The target was a cupin domain protein from Betaproteobacteria: MTRDEFLAALASEGFKEIVTVTREPNQSLDTHAHPFEAKALILAGELSIRAGEAEQRYQPGDVFHLPANESHAERYGPAGVTYLVGRK

The starting binder was an antibody Fv, made of heavy-chain and light-chain variable domains: VH: QVQLVQSGAEVKKPGSSVKVSCKASGYTINSGSISWVRQAPGQGLEYLGIIYLLADIANYNEKFKGRVTITADKSTSTAYMELSSLRSEDTAVYYCARGPPDDLSTFGGLDVWGQGTMVTVSS VL: DVVMTQSPLSLPVTLGQPASISCRSSQSLRYDAGTSLLYWFQQRPGQSPRRLIYEASKRDSGVPDRFSGSGSGTDFTLKISRVEAEDVGVYYCMQGLLDPATFGQGTKLEIK

In silico complex, binder last:
């Protein structure tokens, strides 16, 4: 998915705010949750998300979607990760 | 020929708001982005935020989140930046700048700049 | 925020001689294997900034070929092969990868 396609999808789904997030190489974020829905496009690097027992890996062009209040942990690849995220 | 033409200089009191306009000509403001950057007198450049025009979605420098609002009106090819709760430290020239849609930066490539709008905040 | 450090901050140059401006980032600006999101701007006295270089080394249309950018990761350089009188002004680097975008302090180029 391209950046323009992703932004158009976010607009059609009612997201009003977008944030660019960049994370350091080989870092992680322990299990947490947030009260907003998040939908994000990976621009560079890679990200792994673990929710429950399932873990998924995301590469540039991939989109991840986390419902509000879903517990998850994050792990970033050897080049870190940069992603564009909509929150609502 | 692509141009960004900004509204005129403003003098404001502390605690008030200012809204600066940025009108595009020579292209249709319907894709890519418009970013806002300021420069205090004799100082460097500071990034405020961006609006993606197709999606009408904005991203803000967290330092200014809560005080800055960036919007666009596609029918007039005009972007706006509003800064509220003004302080003397907000005295600066405010620039808009274009990010073409193919630039890799999510903060815009800033390839075309407006002429700048001086905002003076004094009691 | 990513700190962008320019050196020197003041650059007096003899007309016709080369000039070199350094920009160092506190974090890597590498977007992918071949691309760093580093930009160079020129601000002539009394004017708006003008973009010279994008993606560290790509020159904008209409920018003279005496301007060149190089570097990757954290260390970048802008070179002017032969300084002309019209090159007087302040030069800024900007990183466009990490939130928020940040600029260097500026390098004032002047003819001595």
């Amino acid at each position: 998915m391209t950046r323009d396609e992703f932004l158009a999808a976010l607009a059609s789904e009612g997201f009003k705010e977008i944030v660019t997030v960049t994370r350091e190489p080989n870092q992680s974020l322990d299990t947490h949750a947030h009260p907003f829905e998040a939908k994000a496009l990976i621009l560079a690097g890679e990200l792994s998300i673990r929710a429950g027992e399932a873990e998924q890996r995301y590469q540039p062009g991939d989109v991840f979607h986390l419902p509000a209040n879903e517990s998850h942990a994050e792990r970033y690849g050897p080049a870190g990760v940069t992603y564009l995220v909509g929150r609502k | 020929q692509v141009q960004l033409v900004q509204s005129g200089a403003e003098v404001k009191k502390p605690g008030s708001s200012v809204k600066v306009s940025c009108k595009a000509s020579g292209y249709t403001i319907n894709s890519g982005s418009i970013s806002w950057v300021r420069q205090a007198p004799g100082q460097g450049l500071e990034y405020l935020g961006i609006i993606y025009l197709l999606a009408d979605i904005a991203n803000y420098n967290e330092k200014f989140k809560g005080r800055v609002t960036i919007t666009a009106d596609k029918s007039t090819s005009t972007a706006y930046m509003e800064l509220s709760s003004l302080r003397s430290e907000d005295t600066a020239v405010y620039y808009c700048a274009r990010g073409p849609p193919d630039d890799l930066s999510t903060f815009g490539g800033l390839d075309v700049w407006g002429q700048g709008t001086m905002v003076t905040v004094s009691s | 925020d990513v700190v962008m450090t320019q050196s020197p901050l003041s650059l007096p140059v003899t007309l016709g001689q080369p000039a070199s401006i350094s920009c160092r980032s506190s974090q890597s600006l590498r977007y992918d294997a071949g691309t760093s999101l580093l930009y160079w701007f020129q601000q002539r006295p009394g004017q708006s900034p003008r973009r010279l270089i994008y993606e560290a080394s790509k020159r904008d249309s209409g920018v003279p070929d005496r301007f060149s950018g190089s570097g990757s990761g954290t260390d970048f350089t802008l070179k002017i092969s032969r300084v002309e009188a019209e090159d007087v002004g302040v030069y800024y680097c900007m990183q466009g990868l990490l939130d928020p975008a940040t600029f260097g302090q500026g390098t004032k180029l002047e003819i001595k």

The site combined a target helix bearing Arg3 and Leu7 with strands bearing Ile18, Thr20, Thr22, Leu43 and Ala44. Heavy-chain CDR-H2 covered Leu7 and Ile18, CDR-H3 held Arg3 and Thr20, and the light chain reached Thr22, Leu43 and Ala44. Residues are numbered sequentially along each chain, not by an antibody scheme.

Every structure and binding effect here was computed, and none was measured. Each round was compared with the reference, meaning the best design up to that point.

## Round 1: light-chain Asp99Leu

Light-chain Asp99, in CDR-L3, only grazed target Val19 and Thr20. Replacing it with leucine was expected to hurt badly, and the starting design remained the reference. The variant could not be placed reliably on the target. Leucine is similar in size but nonpolar, so the lost carboxylate may have mattered, although such faint contacts did not explain so large an effect.

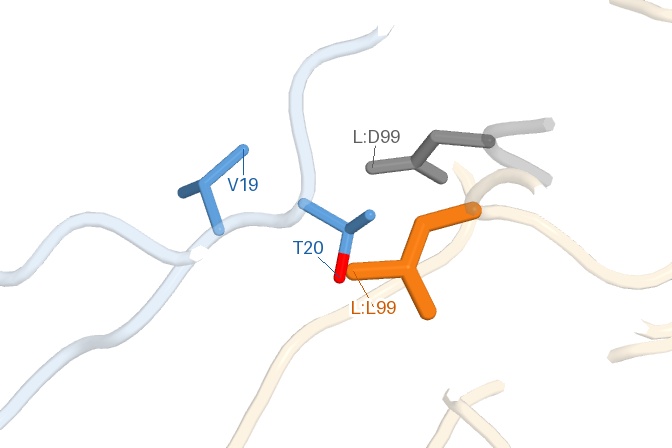
Light-chain Asp99Leu overlaid on the reference pose near target Val19 and Thr20, with the old side chain gray, the new one orange and target residues blue. Throughout, dashed lines are the polar contacts of just the one model drawn; the text counts only contacts that most of the models share.

## Round 2: heavy-chain Asn59Asp/light-chain Leu97Tyr

Heavy-chain Asn59 rested against target Ile18, while light-chain Leu97 brushed target Thr20, Thr22 and Thr82. Together, the substitutions were expected to hurt severely, and both were dropped. No dependable binding pose emerged. A charge beside a hydrophobic residue or a bulky ring in limited space could have been responsible, but neither was tested alone.

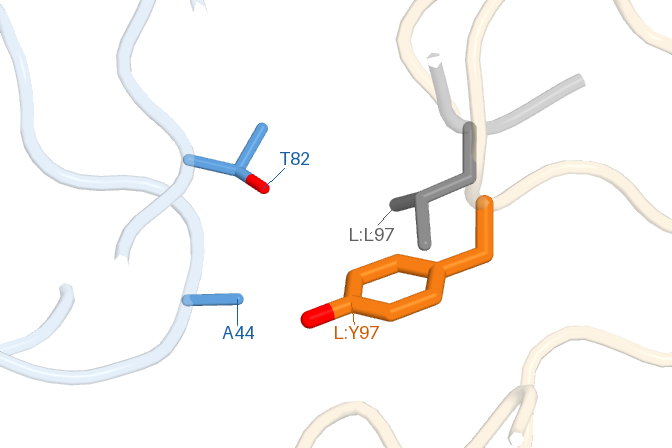
Light-chain Leu97Tyr with target Ala44 and Thr82.

## Round 3: heavy-chain Leu104Asp

In CDR-H3, heavy-chain Leu104 hydrogen-bonded to target Arg3 through its backbone. Aspartate here was expected to hurt a great deal, so the reference stood. The modelled complex was too uncertain to show new contacts. An acid near an arginine can look attractive, but a backbone bond depends on loop shape, which aspartate may have disturbed.

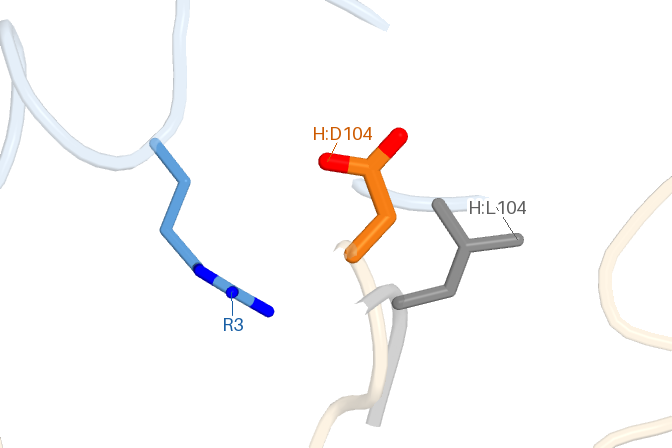
Heavy-chain Leu104Asp overlaid on the reference pose beside target Arg3.

## Round 4: heavy-chain Thr106Glu

Heavy-chain Thr106 made a hydrogen bond to target Thr20. The change to glutamate was expected to hurt substantially and was discarded. It left no trustworthy pose. Plausibly, a long, charged side chain could not reproduce the close fit of threonine, with its hydroxyl and methyl right next to the backbone.

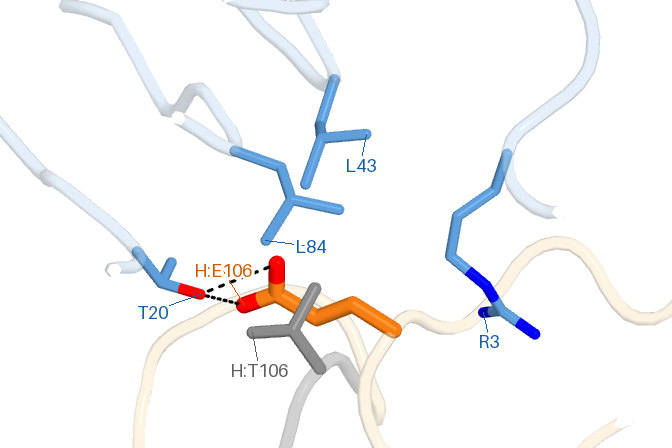
Heavy-chain Thr106Glu among target Arg3, Thr20, Leu43 and Leu84.

## Round 5: heavy-chain Ser105Thr/light-chain Asp99Ile

The backbone of heavy-chain Ser105 bonded to target Arg3, and light-chain Asp99 lay just within reach of target Val19 and Thr20. This pair was expected to hurt badly and was not kept. Its position on the target was unresolved. Given round 1, losing the light-chain acid was a reasonable suspect, though a branched residue could also have strained CDR-H3.

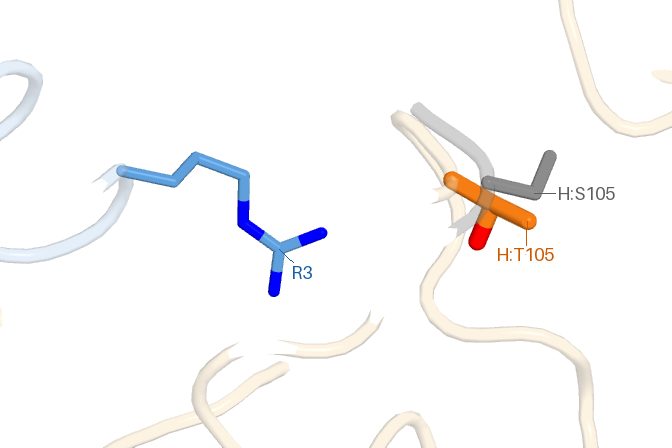
Heavy-chain Ser105Thr next to target Arg3.

## Round 6: heavy-chain Asn59Tyr/Thr106Met

Larger side chains replaced heavy-chain Asn59, which contacted target Ile18, and heavy-chain Thr106, the hydrogen-bond partner of target Thr20. The combination was expected to hurt, leaving the reference unchanged. There was no reliable structure to inspect. Methionine lacks threonine's hydroxyl, which suggested one cause, but its effect could not be separated from that of the tyrosine.

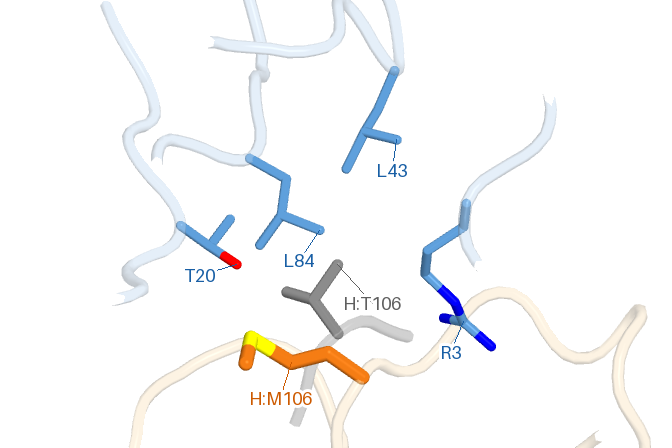
Heavy-chain Thr106Met with target Arg3, Thr20, Leu43 and Leu84.

## Round 7: light-chain Asp99Ser

Small, polar serine took the place of light-chain Asp99, at the margin of target Val19 and Thr20. It was expected to hurt greatly and was set aside. The binding geometry was again uncertain. Since serine fared as poorly as leucine, polarity alone seemed insufficient here, pointing to a role for the negative charge.

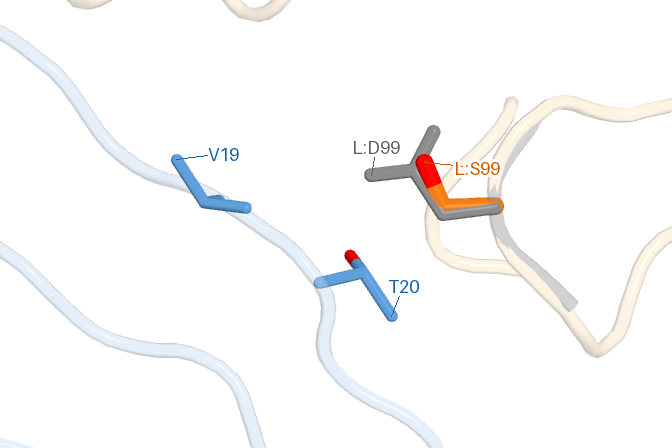
Light-chain Asp99Ser overlaid on the reference pose near target Val19 and Thr20.

## Round 8: heavy-chain Tyr52Ile

Heavy-chain Tyr52, in CDR-H2, lay against target Leu7 and Ile18, spanning helix and strand. Isoleucine was expected to hurt, so tyrosine stayed. The variant had no well-defined placement. Isoleucine suits hydrophobic neighbours, but it probably lacked the reach and broad face with which the ring covered both residues.

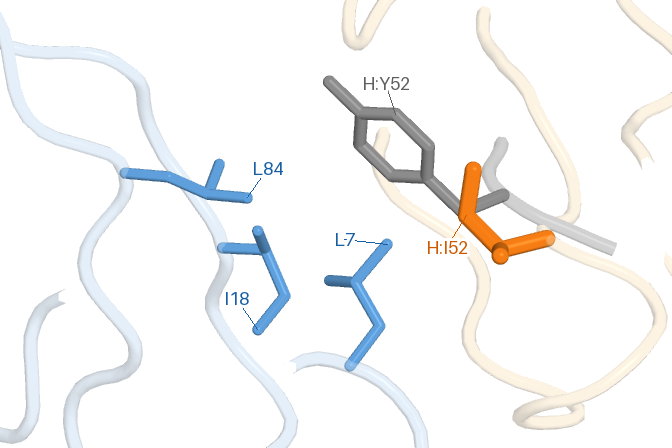
Heavy-chain Tyr52Ile with target Leu7, Ile18 and Leu84.

## Round 9: light-chain Tyr31Phe

Light-chain Tyr31, in CDR-L1, sat against target Leu43 and Ala44, and phenylalanine removed only its hydroxyl. This was expected to help, and the variant became the reference. The new ring touched the same residues. The likely explanation was that this nonpolar patch suited an aromatic ring but offered little compensation for drawing a hydroxyl out of water.

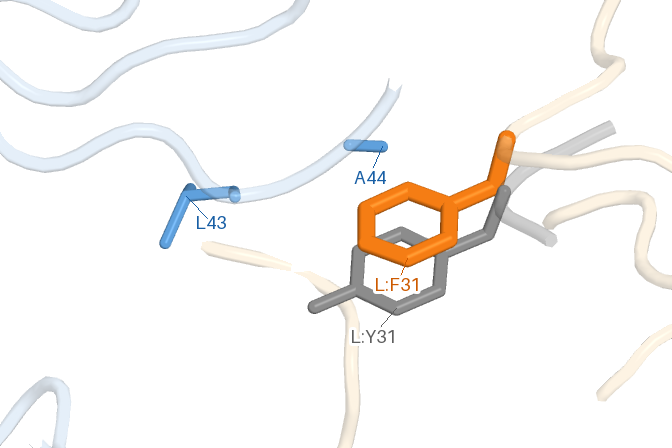
Light-chain Tyr31Phe beside target Leu43 and Ala44.

## Round 10: heavy-chain Pro101Asn/light-chain Leu98Arg

Heavy-chain Pro101 used its backbone to hydrogen-bond to target Arg3, and light-chain Leu98 leaned on target Thr22. The two substitutions were jointly expected to help, and both joined light-chain Phe31 in the reference.

Heavy-chain Asn101 kept the backbone bond and added a hydrogen bond to target Asp4. Light-chain Arg98 still touched target Thr22 and formed a salt bridge with target Glu24. Elsewhere, heavy-chain Lys65 gained a salt bridge with target Glu17, while heavy-chain Ile57 and Thr106 picked up target Leu10 and Leu84, respectively. Each new side chain thus preserved a contact while engaging an acidic neighbour, a plausible source of the gain, though this round could not divide the credit.

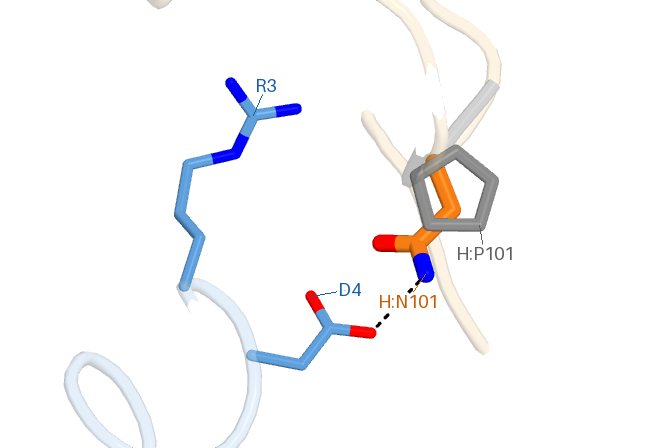
Heavy-chain Pro101Asn with target Arg3 and Asp4.

## Round 11: heavy-chain Thr106Ser

By now, heavy-chain Thr106 both bonded to target Thr20 and nestled against target Leu84. Removing its methyl to give serine was expected to hurt severely, and threonine was retained. Serine made only glancing contact with target Arg3, Thr20 and Leu43, keeping neither earlier interaction. The methyl probably filled hydrophobic space and helped aim the hydroxyl. A need for that compact combination would also fit the glutamate and methionine variants.

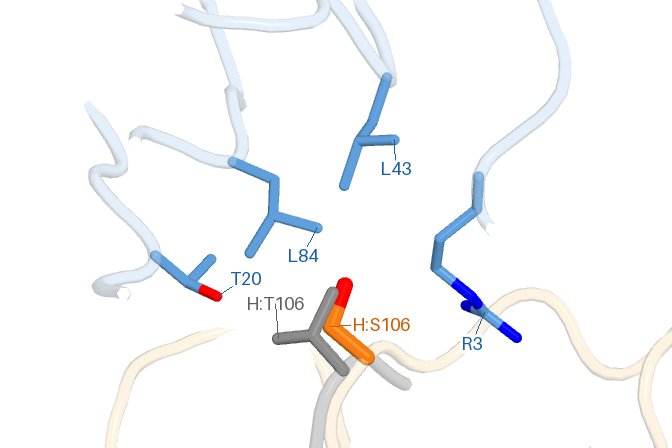
Heavy-chain Thr106Ser among target Arg3, Thr20, Leu43 and Leu84.

## Round 12: light-chain Asp99Glu

Light-chain Asp99, still skimming target Val19 and Thr20, was lengthened by one methylene. The substitution was expected to make little difference and was not carried forward. Glutamate reached the backbone of target Thr20 with a hydrogen bond, without evident net benefit. Set against leucine, serine and the paired isoleucine, its tolerance suggested that charge mattered more than length, although no salt bridge appeared to explain why.

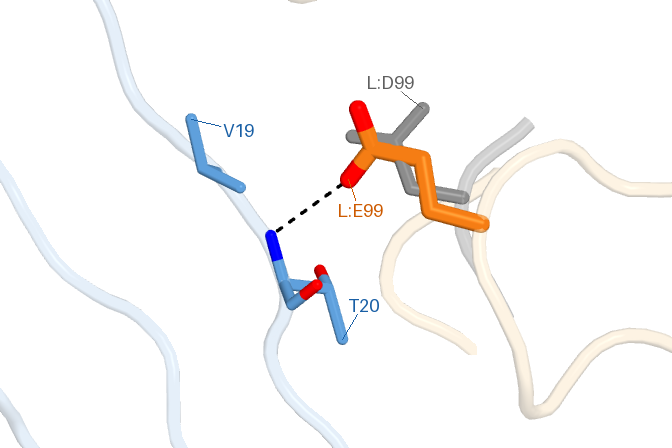
Light-chain Asp99Glu near target Val19 and Thr20.

## Round 13: heavy-chain Leu54Ile

Heavy-chain Leu54, in CDR-H2, had no consistent contact with the target. Its isomer isoleucine was expected to help and entered the reference. Heavy-chain Ile54 settled against Asp4, Leu7 and Ala8 on the target helix, perhaps because branching nearer the backbone fitted that surface better.

Other contacts shifted too. Heavy-chain Ile57 traded target Leu10 and Ala11 for Lys16, and heavy-chain Ser105 lost its backbone bond to target Arg3. Light-chain Leu97 gained both packing and a backbone hydrogen bond with target Thr22, so some of the benefit may have arisen away from the substitution.

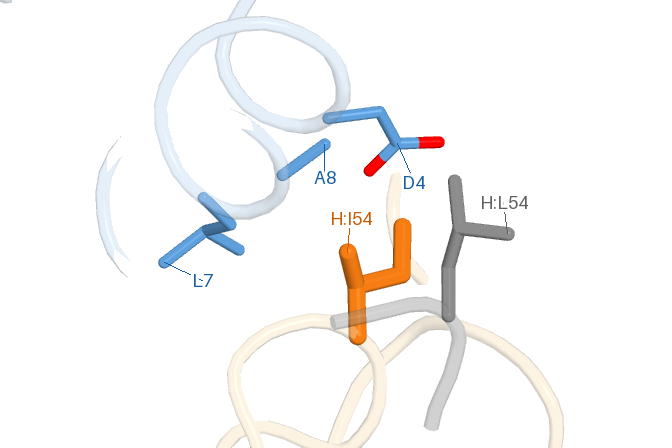
Heavy-chain Leu54Ile with target Asp4, Leu7 and Ala8.

## Round 14: heavy-chain Gly32Ala/Asn101Pro

Heavy-chain Gly32, in CDR-H1, made no persistent target contact, whereas heavy-chain Asn101 bonded to target Arg3 and Asp4. Introducing alanine while restoring the original proline was expected to hurt, and neither was kept.

The alanine also stayed off the target, and the proline retained only the backbone bond to Arg3. Heavy-chain Ile54 lost target Ala8, while heavy-chain Ile57 regained target Leu10 and Ala11 and heavy-chain Ser105 recovered its bond to target Arg3. The result was consistent with a useful hydrogen bond to target Asp4, but an indirect effect of the alanine remained possible.

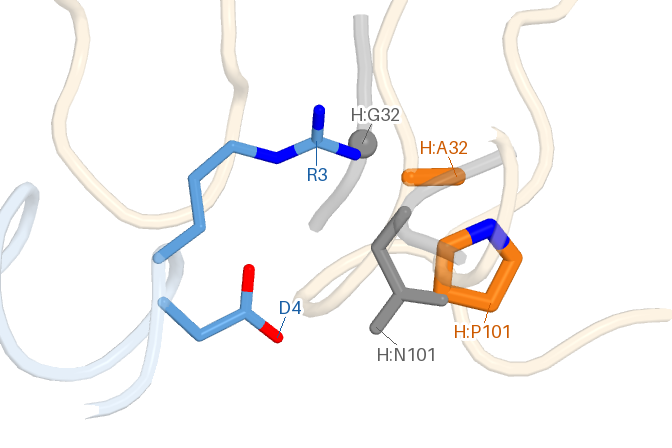
Heavy-chain Gly32Ala/Asn101Pro with target Arg3 and Asp4.

## Round 15: heavy-chain Ile57Trp

Heavy-chain Ile57 lay along target Phe15, Lys16, Glu17 and Ile18. The much larger tryptophan was expected to hurt badly, so the reference held. It kept those contacts, added target Leu7, Leu10 and Ala11, and hydrogen-bonded to the Leu7 backbone. However, heavy-chain Ile54 lost target Ala8 and heavy-chain Ala55 lost target Leu7. The indole may have wedged the rest of CDR-H2 away from the helix, gaining contacts at its neighbours' expense.

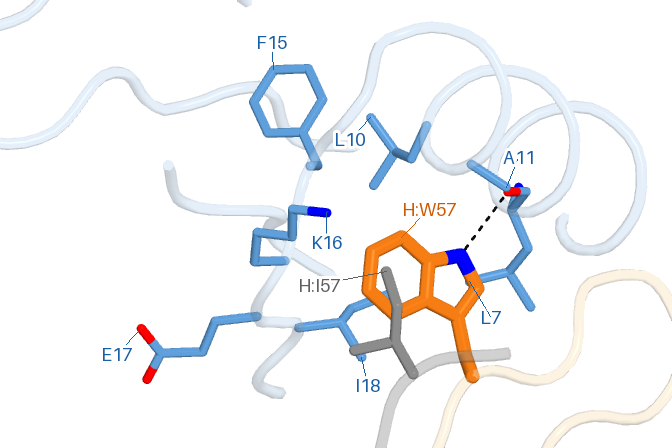
Heavy-chain Ile57Trp with target Leu7, Leu10, Ala11 and Phe15 through Ile18.

## Round 16: light-chain Phe31Ile

Light-chain Phe31 covered target Leu43 and Ala44. Exchanging the ring for isoleucine was expected to hurt greatly, and phenylalanine stayed. Isoleucine reached only Ala44, and in CDR-H3 a backbone bond to target Arg3 was lost at heavy-chain Asn101 and gained at heavy-chain Leu104. Both tyrosine and phenylalanine had spanned the patch, suggesting that it called for an aromatic ring's reach as well as hydrophobicity.

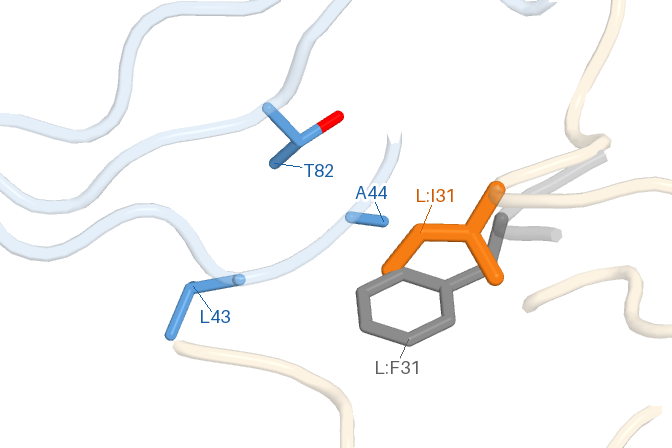
Light-chain Phe31Ile with target Leu43, Ala44 and Thr82.

## The resulting design

The best design overall was the reference established in round 13: VH: QVQLVQSGAEVKKPGSSVKVSCKASGYTINSGSISWVRQAPGQGLEYLGIIYLIADIANYNEKFKGRVTITADKSTSTAYMELSSLRSEDTAVYYCARGPNDDLSTFGGLDVWGQGTMVTVSS VL: DVVMTQSPLSLPVTLGQPASISCRSSQSLRFDAGTSLLYWFQQRPGQSPRRLIYEASKRDSGVPDRFSGSGSGTDFTLKISRVEAEDVGVYYCMQGLRDPATFGQGTKLEIK

It carried heavy-chain Leu54Ile/Pro101Asn and light-chain Tyr31Phe/Leu98Arg. Relative to the start, these substitutions together were expected to help greatly, and the interface was predicted with confidence.

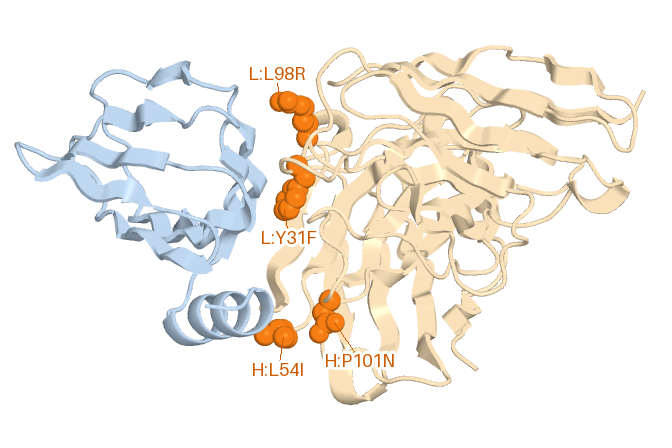
The whole final complex, with the target pale blue, the binder pale orange and side chains that differ from the start as orange spheres.

On the target's hydrophobic surfaces, the predictions favored closely matched shapes. These were tyrosine at heavy-chain 52 across Leu7 and Ile18, isoleucine at heavy-chain 54 against the helix, isoleucine at heavy-chain 57 along Phe15 through Ile18, and phenylalanine at light-chain 31 over Leu43 and Ala44.

Among polar features, they favored threonine at heavy-chain 106 between target Thr20 and Leu84, an acid at light-chain 99, and a CDR-H3 backbone able to hold target Arg3. Heavy-chain Asn101 and light-chain Arg98, facing target Asp4 and Glu24, were favored as a pair.

The predictions argued against acids at heavy-chain 104 or 106, trimming heavy-chain Thr106 to serine, neutralizing light-chain 99, and replacing the rings at heavy-chain 52 or light-chain 31 with isoleucine. They also disfavored tryptophan's bulk at heavy-chain 57, even though it touched more of the target.